# Tuning a minibinder against a bacterial DUF1064 domain-containing protein

Target sequence: MKKKSYRGTRCEKRTMSKCADGVARTYSVLESKYADKLEADPNVKEFRCQVLLEGLDIGKYCSDFVATKVDGELMVRECVYRKHLTKPMTAKLLDASRNFWRRRWVEDWGIVVDKKEDADGEKPTD

Starting binder, 67 residues: QERALREALEEEISEKTRAEVIQEFIAYWKEKRAAGDLYDPEGGIPYSDEEKEYQIDVLSHITFEPQ

Predicted starting complex, target first:
Amino acid sequence: MKKKSYRGTRCEKRTMSKCADGVARTYSVLESKYADKLEADPNVKEFRCQVLLEGLDIGKYCSDFVATKVDGELMVRECVYRKHLTKPMTAKLLDASRNFWRRRWVEDWGIVVDKKEDADGEKPTD
Amino acid sequence: QERALREALEEEISEKTRAEVIQEFIAYWKEKRAAGDLYDPEGGIPYSDEEKEYQIDVLSHITFEPQ
């Protein structure tokens, strides 16, 4: 895989029964791994990928995963590589997402990151 | 209870990850300012003390799940 933020950062489509339309759409290894985690999680009833957040001042933004838990509450996860967490724009986008969901009473909001040893391992890898 | 133990472990992992991420952020910003960089090219955001404090605040309120 190449060094770039796109690797052909193409949509990977995978059949997953808990994904709302049956197909999970992921754009990185980190997202693909987390989709697997959601599919296996007994607390997750259903999830959606790439959920557009309308009305943000910063422009168009999609949350990577929005899941409905078995208790009916939502959870939101943004997949972010550690190397991007040092960038100022990343913090602004994450803050906007968190506040968007908090205004809609979704408190279970978090970030999925790569492990420290994987920080330079963003696809494409060898 | 099993739920309470799982939540405690997740919190511990999140806290450790947050500390690591904040350290990485501080080191990166120190490096950029020492190099004389005034703005990050994505978005034109300044490497100011005000922006640094904002970003630390954002990171400090985030739950982290390492993969």

The target is a bacterial DUF1064 domain-containing protein. The site spans its helical surface from Arg82 to Arg98 and a strand around Ile111. The binder's first helix meets target Arg82, Leu85, Thr86 and Pro88, and a loop covers target Pro88 and Met89. Its second helix crosses target Ala91, Lys92 and Asp95, and its tail pairs with the strand.

All structures here are computer models, and every outcome is a prediction drawn from them rather than a measurement. Each design adds binder mutations to the template, meaning the best design so far, and only an improvement replaces that template.

## Design 1: p.Glu24Tyr

Problem: How does p.Glu24Tyr affect this binder compared with the starting template?

Solution: It probably underperforms the template by a wide margin. Binder Glu24, in the first helix, forms a salt bridge with target Arg82. With tyrosine there, the binder cannot be placed reliably, suggesting that the charge pair helps anchor the helix.

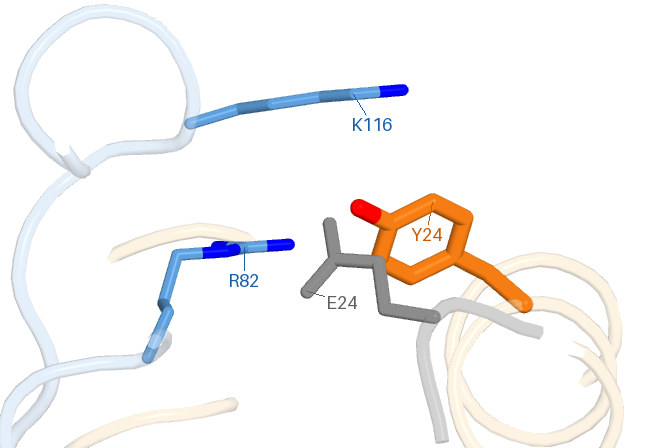
The p.Glu24Tyr variant is laid onto the template's pose near target Arg82 and Lys116, with the old side chain gray, the new one orange and target residues blue. Throughout, dashed lines are the polar contacts of just the one model drawn; some don't hold up in repeat predictions, and the text doesn't count them.

## Design 2: p.Tyr28Phe/p.Leu59Tyr/p.Thr63Lys

Problem: Judge p.Tyr28Phe/p.Leu59Tyr/p.Thr63Lys: does binding drop?

Solution: No, predicted binding climbs, and this becomes the template. Binder Phe28 keeps the first helix against target Thr86. In the second helix, Tyr59 retains leucine's contact with target Leu85, hydrogen-bonds to that residue's backbone and reaches target Ala91. In the tail, Lys63 preserves the backbone pairing with target Ile111 and gains a salt bridge to Asp108, despite the target's positive Arg77 nearby. No single mutation can take the credit.

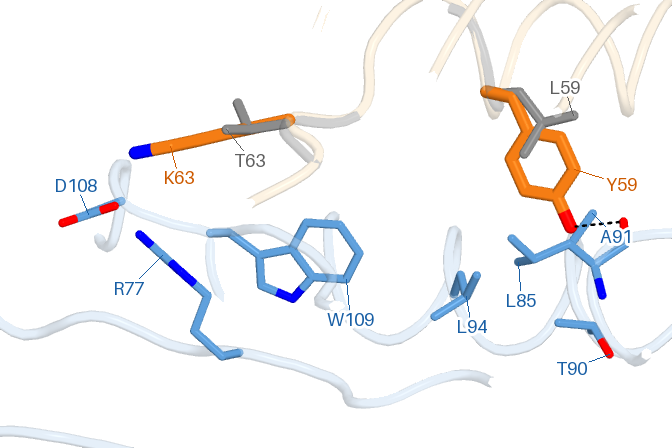
Mutations p.Thr63Lys and p.Leu59Tyr appear with target Arg77, Leu85, Ala91 and Asp108.

## Design 3: p.Phe28Leu

Problem: Is p.Phe28Leu an upgrade?

Solution: No, it is a large predicted downgrade. Leucine still touches target Thr86, but binder Trp29 leaves target Pro88, and binder Gln55 loses its hydrogen bond to target Leu85. Binder Tyr47 picks up a Pro88 contact without rescuing the design. A broad ring at position 28 may hold its neighbours in place.

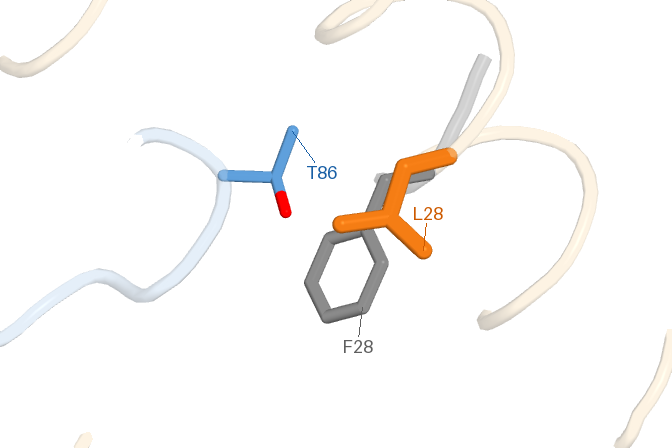
Mutation p.Phe28Leu appears beside target Thr86.

## Design 4: p.Tyr59Met

Problem: Does p.Tyr59Met improve or worsen binding?

Solution: It worsens predicted binding. Methionine still lies against target Leu85 and Ala91, but the hydrogen bond to the Leu85 backbone disappears. Ring and hydroxyl go together here, so either loss could matter.

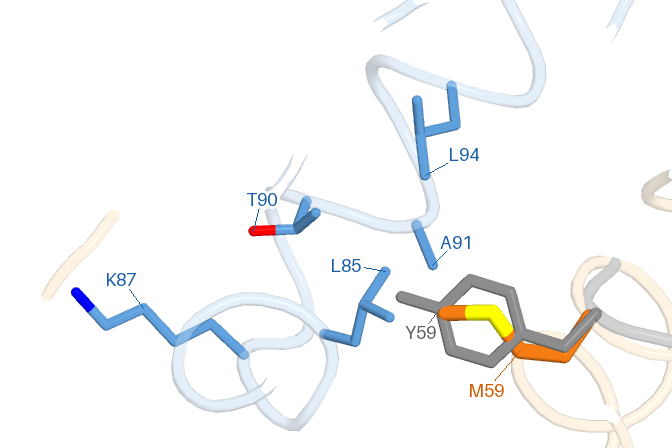
Mutation p.Tyr59Met is shown with target Leu85, Ala91 and Leu94.

## Design 5: p.Glu51Arg/p.Tyr54Leu/p.His61Leu

Problem: Were the binder to carry p.Glu51Arg/p.Tyr54Leu/p.His61Leu, how would it fare?

Solution: Likely far worse than the template, and no dependable complex emerges. Along the template's second helix, Glu51 pairs with target Lys92, Tyr54 rests on that lysine and hydrogen-bonds to target Asp95, and His61 grazes target Arg98. Arginine may repel the lysine, and leucine cannot supply tyrosine's hydrogen bond, but the effects are not separated.

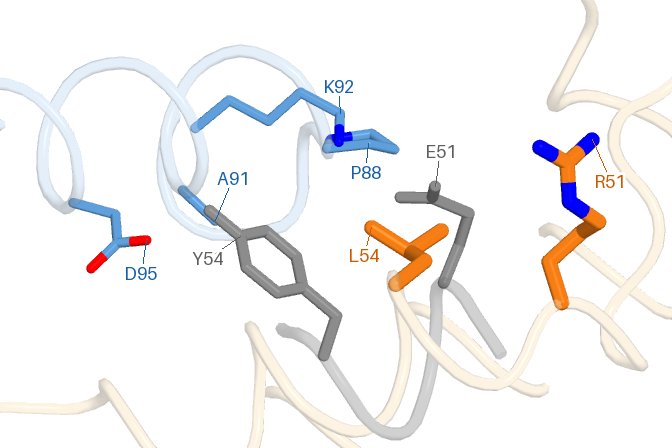
Mutations p.Tyr54Leu and p.Glu51Arg are overlaid on the template's pose near target Lys92 and Asp95.

## Design 6: p.Ile45Val

Problem: Evaluate p.Ile45Val: how does it compare with the template?

Solution: It probably underperforms. Ile45, in the binder's connecting loop, touches target Pro88, Met89 and Lys92. Valine is one carbon smaller and misses Met89, so nonpolar reach seems useful here.

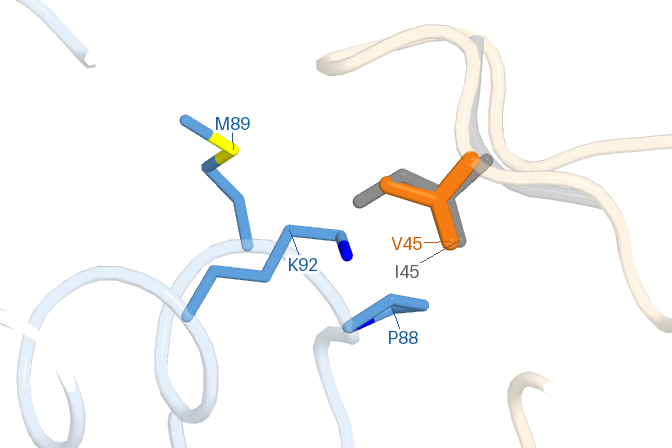
Mutation p.Ile45Val appears with target Pro88, Met89 and Lys92.

## Design 7: p.Ile62Ser

Problem: Judge p.Ile62Ser: does binding drop?

Solution: Yes, predicted binding drops steeply. Binder Ile62 nestles against target Leu94, Trp109 and Ile111, whereas the serine variant has no trustworthy placement. A small polar side chain probably cannot cover this hydrophobic patch and secure the tail.

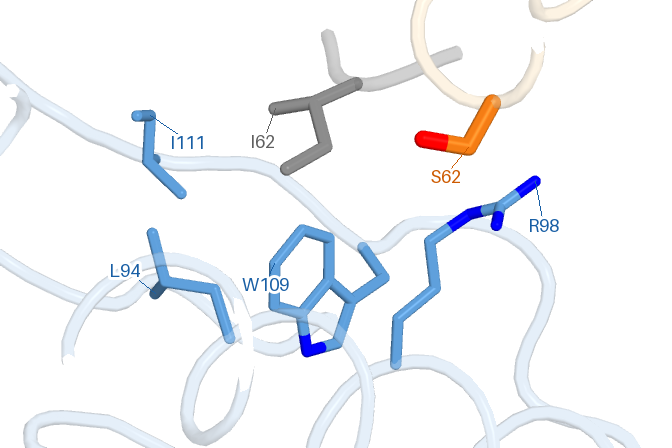
Mutation p.Ile62Ser is overlaid on the template's pose near target Leu94, Trp109 and Ile111.

## Design 8: p.Trp29Phe/p.Val58Gln/p.Lys63Tyr

Problem: Is p.Trp29Phe/p.Val58Gln/p.Lys63Tyr an upgrade?

Solution: No, a severe downgrade is predicted, and the binder's position becomes uncertain. In the template, Trp29 meets target Pro88, Val58 meets target Asp95, and Lys63 pairs with target Asp108. The smaller ring, the added polarity or the lost charge could each contribute.

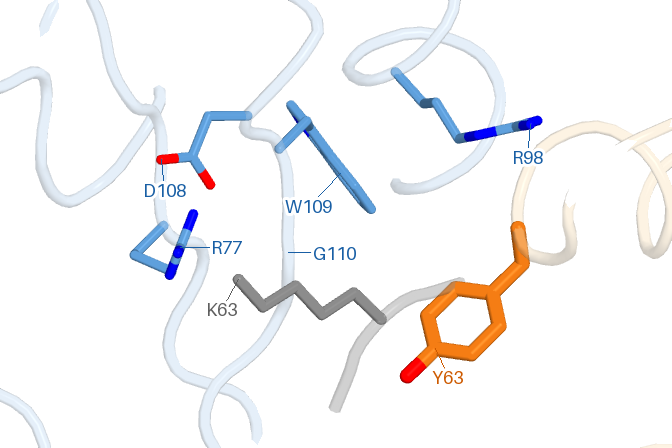
Mutation p.Lys63Tyr is overlaid on the template's pose near target Arg77, Asp108 and Trp109.

## Design 9: p.Phe25Tyr/p.Glu51Pro/p.Gln55Leu

Problem: Can you tell whether p.Phe25Tyr/p.Glu51Pro/p.Gln55Leu improves or worsens binding?

Solution: It greatly worsens modelled binding. Binder Tyr25 stays on target Thr86, but Pro51 forfeits the salt bridge to target Lys92. Binder Leu55 gains target Pro88 while giving up the hydrogen bond to Leu85. Binder Trp29 and Ile45 also lose target Pro88 and Met89, respectively. Proline may distort the second helix, though its effect is not isolated.

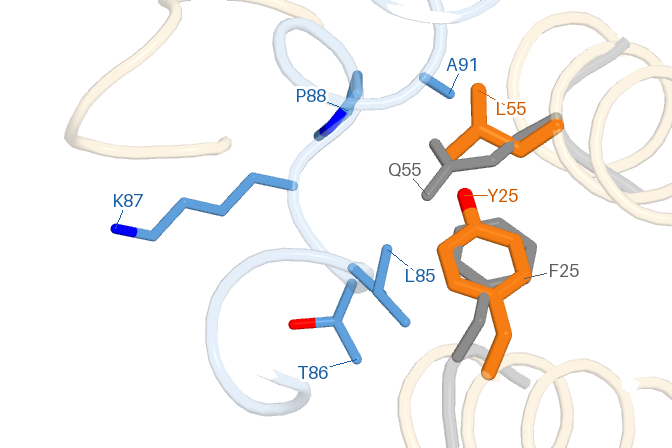
Mutations p.Gln55Leu and p.Phe25Tyr appear with target Leu85, Thr86, Pro88 and Ala91.

## Design 10: p.Arg3Lys/p.Phe25Leu/p.Tyr59Phe

Problem: How would a binder carrying p.Arg3Lys/p.Phe25Leu/p.Tyr59Phe fare?

Solution: Likely on par with the template, which stays. Binder position 3 makes no lasting contact either way, and Leu25 only brushes target Thr86. Binder Phe59 keeps target Leu85 and Ala91 and adds Leu94, while binder Gln55 gains target Pro88. Both lose their hydrogen bonds to Leu85. Set beside p.Tyr59Met, this suggests that the ring matters more than the hydroxyl, although the mutations could offset one another.

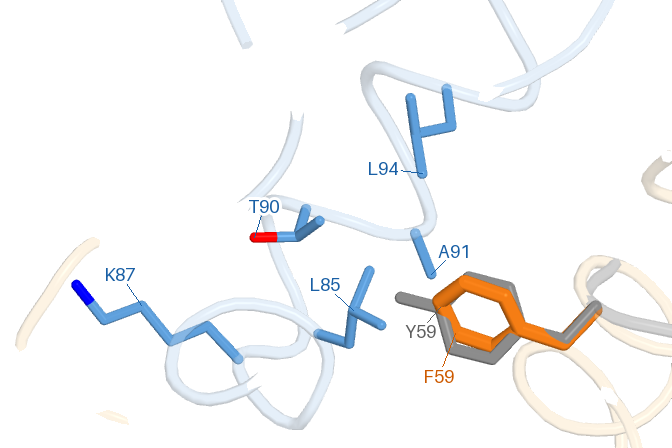
Mutation p.Tyr59Phe is shown with target Leu85, Ala91 and Leu94.

## Design 11: p.Arg3Gln/p.Glu42Arg/p.Gln55Glu

Problem: How does p.Arg3Gln/p.Glu42Arg/p.Gln55Glu affect this binder?

Solution: It probably underperforms the template. Binder position 3 remains uninvolved. In the loop, Arg42 swaps contact with target Met89 for Lys87, bringing positive charges together. Binder Glu55 touches target Pro88 and Ala91 but loses the hydrogen bond to Leu85, presumably because it lacks glutamine's donor group. Either change could be costly.

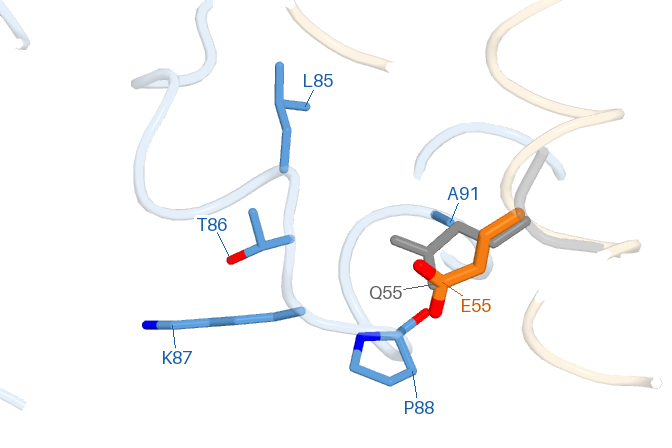
Mutation p.Gln55Glu appears with target Leu85, Pro88 and Ala91.

## Design 12: p.Gln55Met

Problem: Judge p.Gln55Met: does binding drop?

Solution: No, it is predicted to climb, and this becomes the template. Methionine gives up the hydrogen bond to target Leu85 but spreads across Lys87, Pro88 and Ala91. Binder Trp29 gains a hydrogen bond to the target Thr86 backbone, and binder Glu65 meets target Val112. A flexible nonpolar chain seems to fit this surface better than an amide.

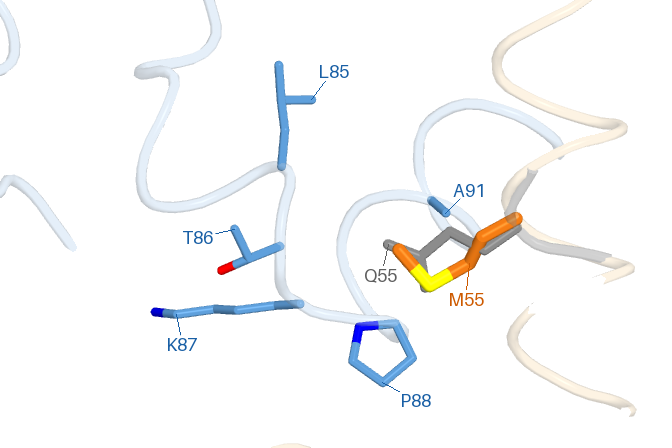
Mutation p.Gln55Met is shown with target Leu85, Lys87, Pro88 and Ala91.

## Design 13: p.Glu42Asp/p.Glu51Tyr/p.His61Arg

Problem: Is p.Glu42Asp/p.Glu51Tyr/p.His61Arg an upgrade?

Solution: No, it is an expected downgrade. Binder Glu42 touches target Lys3 and Lys87, whereas the shorter aspartate only skims Lys87. Binder Arg61 pairs with target Asp95 but sits near the target's positive Arg98. Glu51 has no lasting contact in this template, while Tyr51 reaches target Pro88 and the Thr86 backbone. Binder Trp29 loses those same contacts, and Ile45 loses target Met89, so the gains may come at their expense.

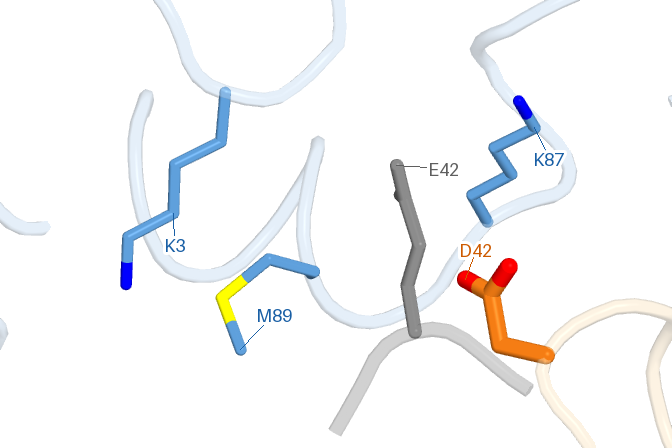
Mutation p.Glu42Asp appears with target Lys3, Lys87 and Met89.

## Design 14: p.Thr17Ile/p.Val21Ile/p.Glu51Tyr

Problem: Does p.Thr17Ile/p.Val21Ile/p.Glu51Tyr improve or worsen binding?

Solution: It worsens predicted binding. In the first helix, position 17 still just grazes target Arg82 and Val113, while Ile21 keeps target Leu85 and adds Arg82. Binder Tyr51 again takes over Trp29's contacts, and Ile45 again loses target Met89. Gains at binder Met55, Val58 and Glu65 do not compensate. The shared tyrosine is a plausible cause.

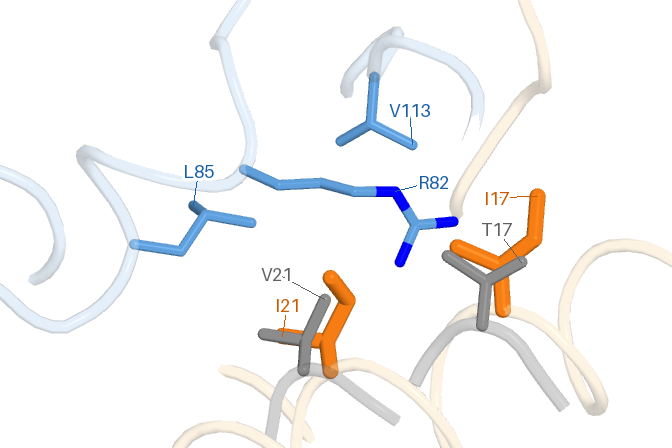
Mutations p.Val21Ile and p.Thr17Ile appear with target Arg82, Leu85 and Val113.

## Design 15: p.Phe28Asn

Problem: Were the binder to carry p.Phe28Asn, how would it fare?

Solution: Likely worse than the template. Asparagine stays against target Thr86 and hydrogen-bonds to its backbone, but binder Trp29 loses its own bond there. Binder Met55 leaves target Lys87, and binder His61 loses its hydrogen bond to target Arg98. As with leucine, removing the ring appears to unsettle other contacts.

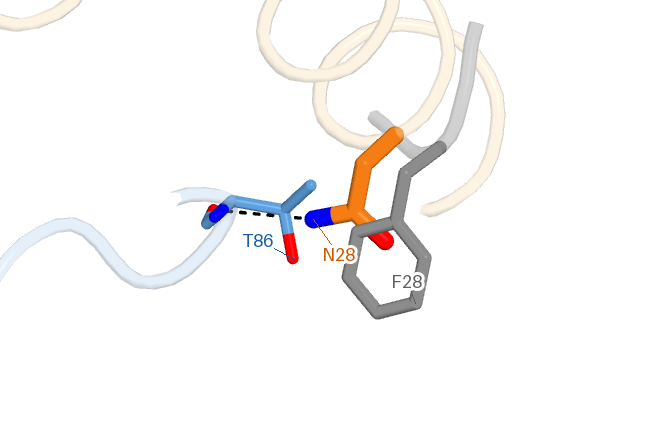
Mutation p.Phe28Asn is shown beside target Thr86.

## Design 16: p.Glu51Tyr

Problem: Evaluate p.Glu51Tyr alone: how does it compare with the template?

Solution: It probably underperforms by a wide margin. Unlike glutamate, tyrosine touches target Pro88 and hydrogen-bonds to the Thr86 backbone. Binder Trp29 loses both contacts, and Ile45 loses target Met89. This mutation alone therefore reproduces the pattern of designs 13 and 14, probably by competing with Trp29 for one surface.

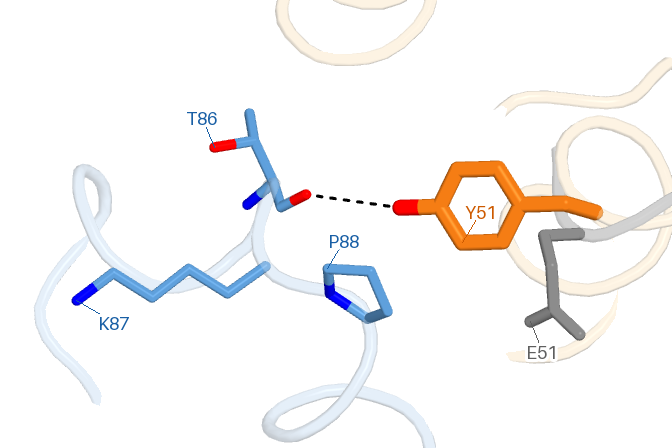
Mutation p.Glu51Tyr appears with target Thr86, Lys87 and Pro88.

## Design 17: p.Pro66Ala

Problem: Judge p.Pro66Ala: does binding drop?

Solution: No, predicted binding holds steady, and the template stays. Binder position 66 trades a backbone hydrogen bond to target Lys37 for a light touch on Val113. Binder Glu65 and Gln67 gain backbone pairing with that valine, and Gln67 shifts its packing from target Lys115 to Val112. The tail seems to have comparable alternative arrangements.

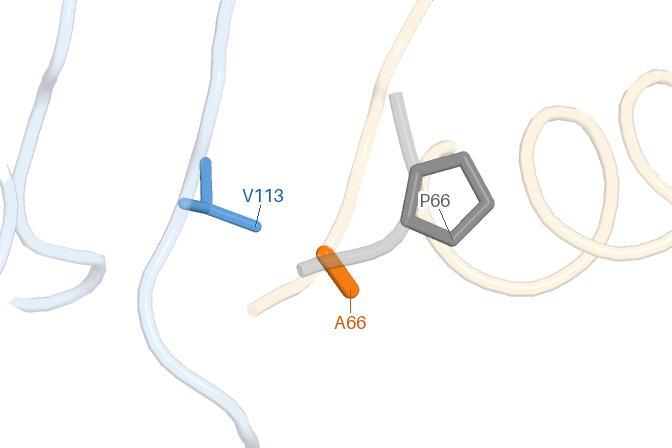
Mutation p.Pro66Ala is shown beside target Val113.

## What this target wants

The best binder is design 12, carrying p.Tyr28Phe/p.Gln55Met/p.Leu59Tyr/p.Thr63Lys. It is predicted to bind far better than the start, with a confidently modelled interface.

Final sequence: QERALREALEEEISEKTRAEVIQEFIAFWKEKRAAGDLYDPEGGIPYSDEEKEYMIDVYSHIKFEPQ

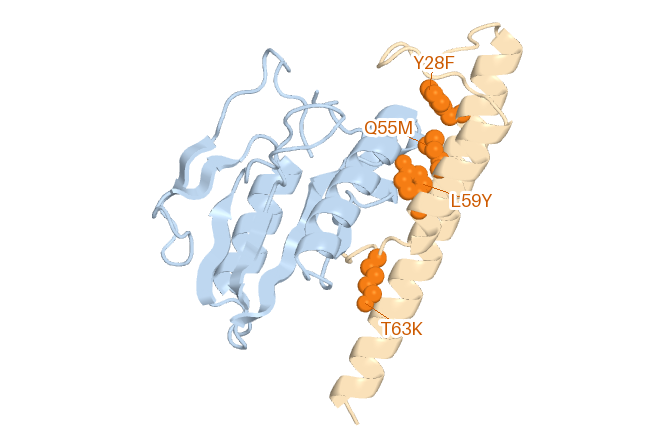
The final complex shows the target in pale blue and the binder in pale orange, with side chains that differ from the start as orange spheres.

The predictions favor close, largely nonpolar cover of the target from Leu85 to Ala91. On the binder, that means aromatic rings at 28 and 59, methionine at 55, isoleucine at 45, and room for Trp29 to reach target Thr86 and Pro88. They also favor an anchor on either side: acidic Glu24 against target Arg82, and hydrophobic Ile62 against target Leu94, Trp109 and Ile111. Binder Tyr54 on target Asp95 and the tail's backbone pairing with target Ile111 look worth keeping, though neither is tested alone. Binder positions 3 and 66 appear tolerant.

The predictions disfavor shrinking the side chains at binder positions 28, 45 and 62, or placing tyrosine at 51. Combined mutations also caution against proline in the second helix and positive charges facing target Lys87 or Lys92. A new contact is unlikely to help if it displaces one the binder already makes well.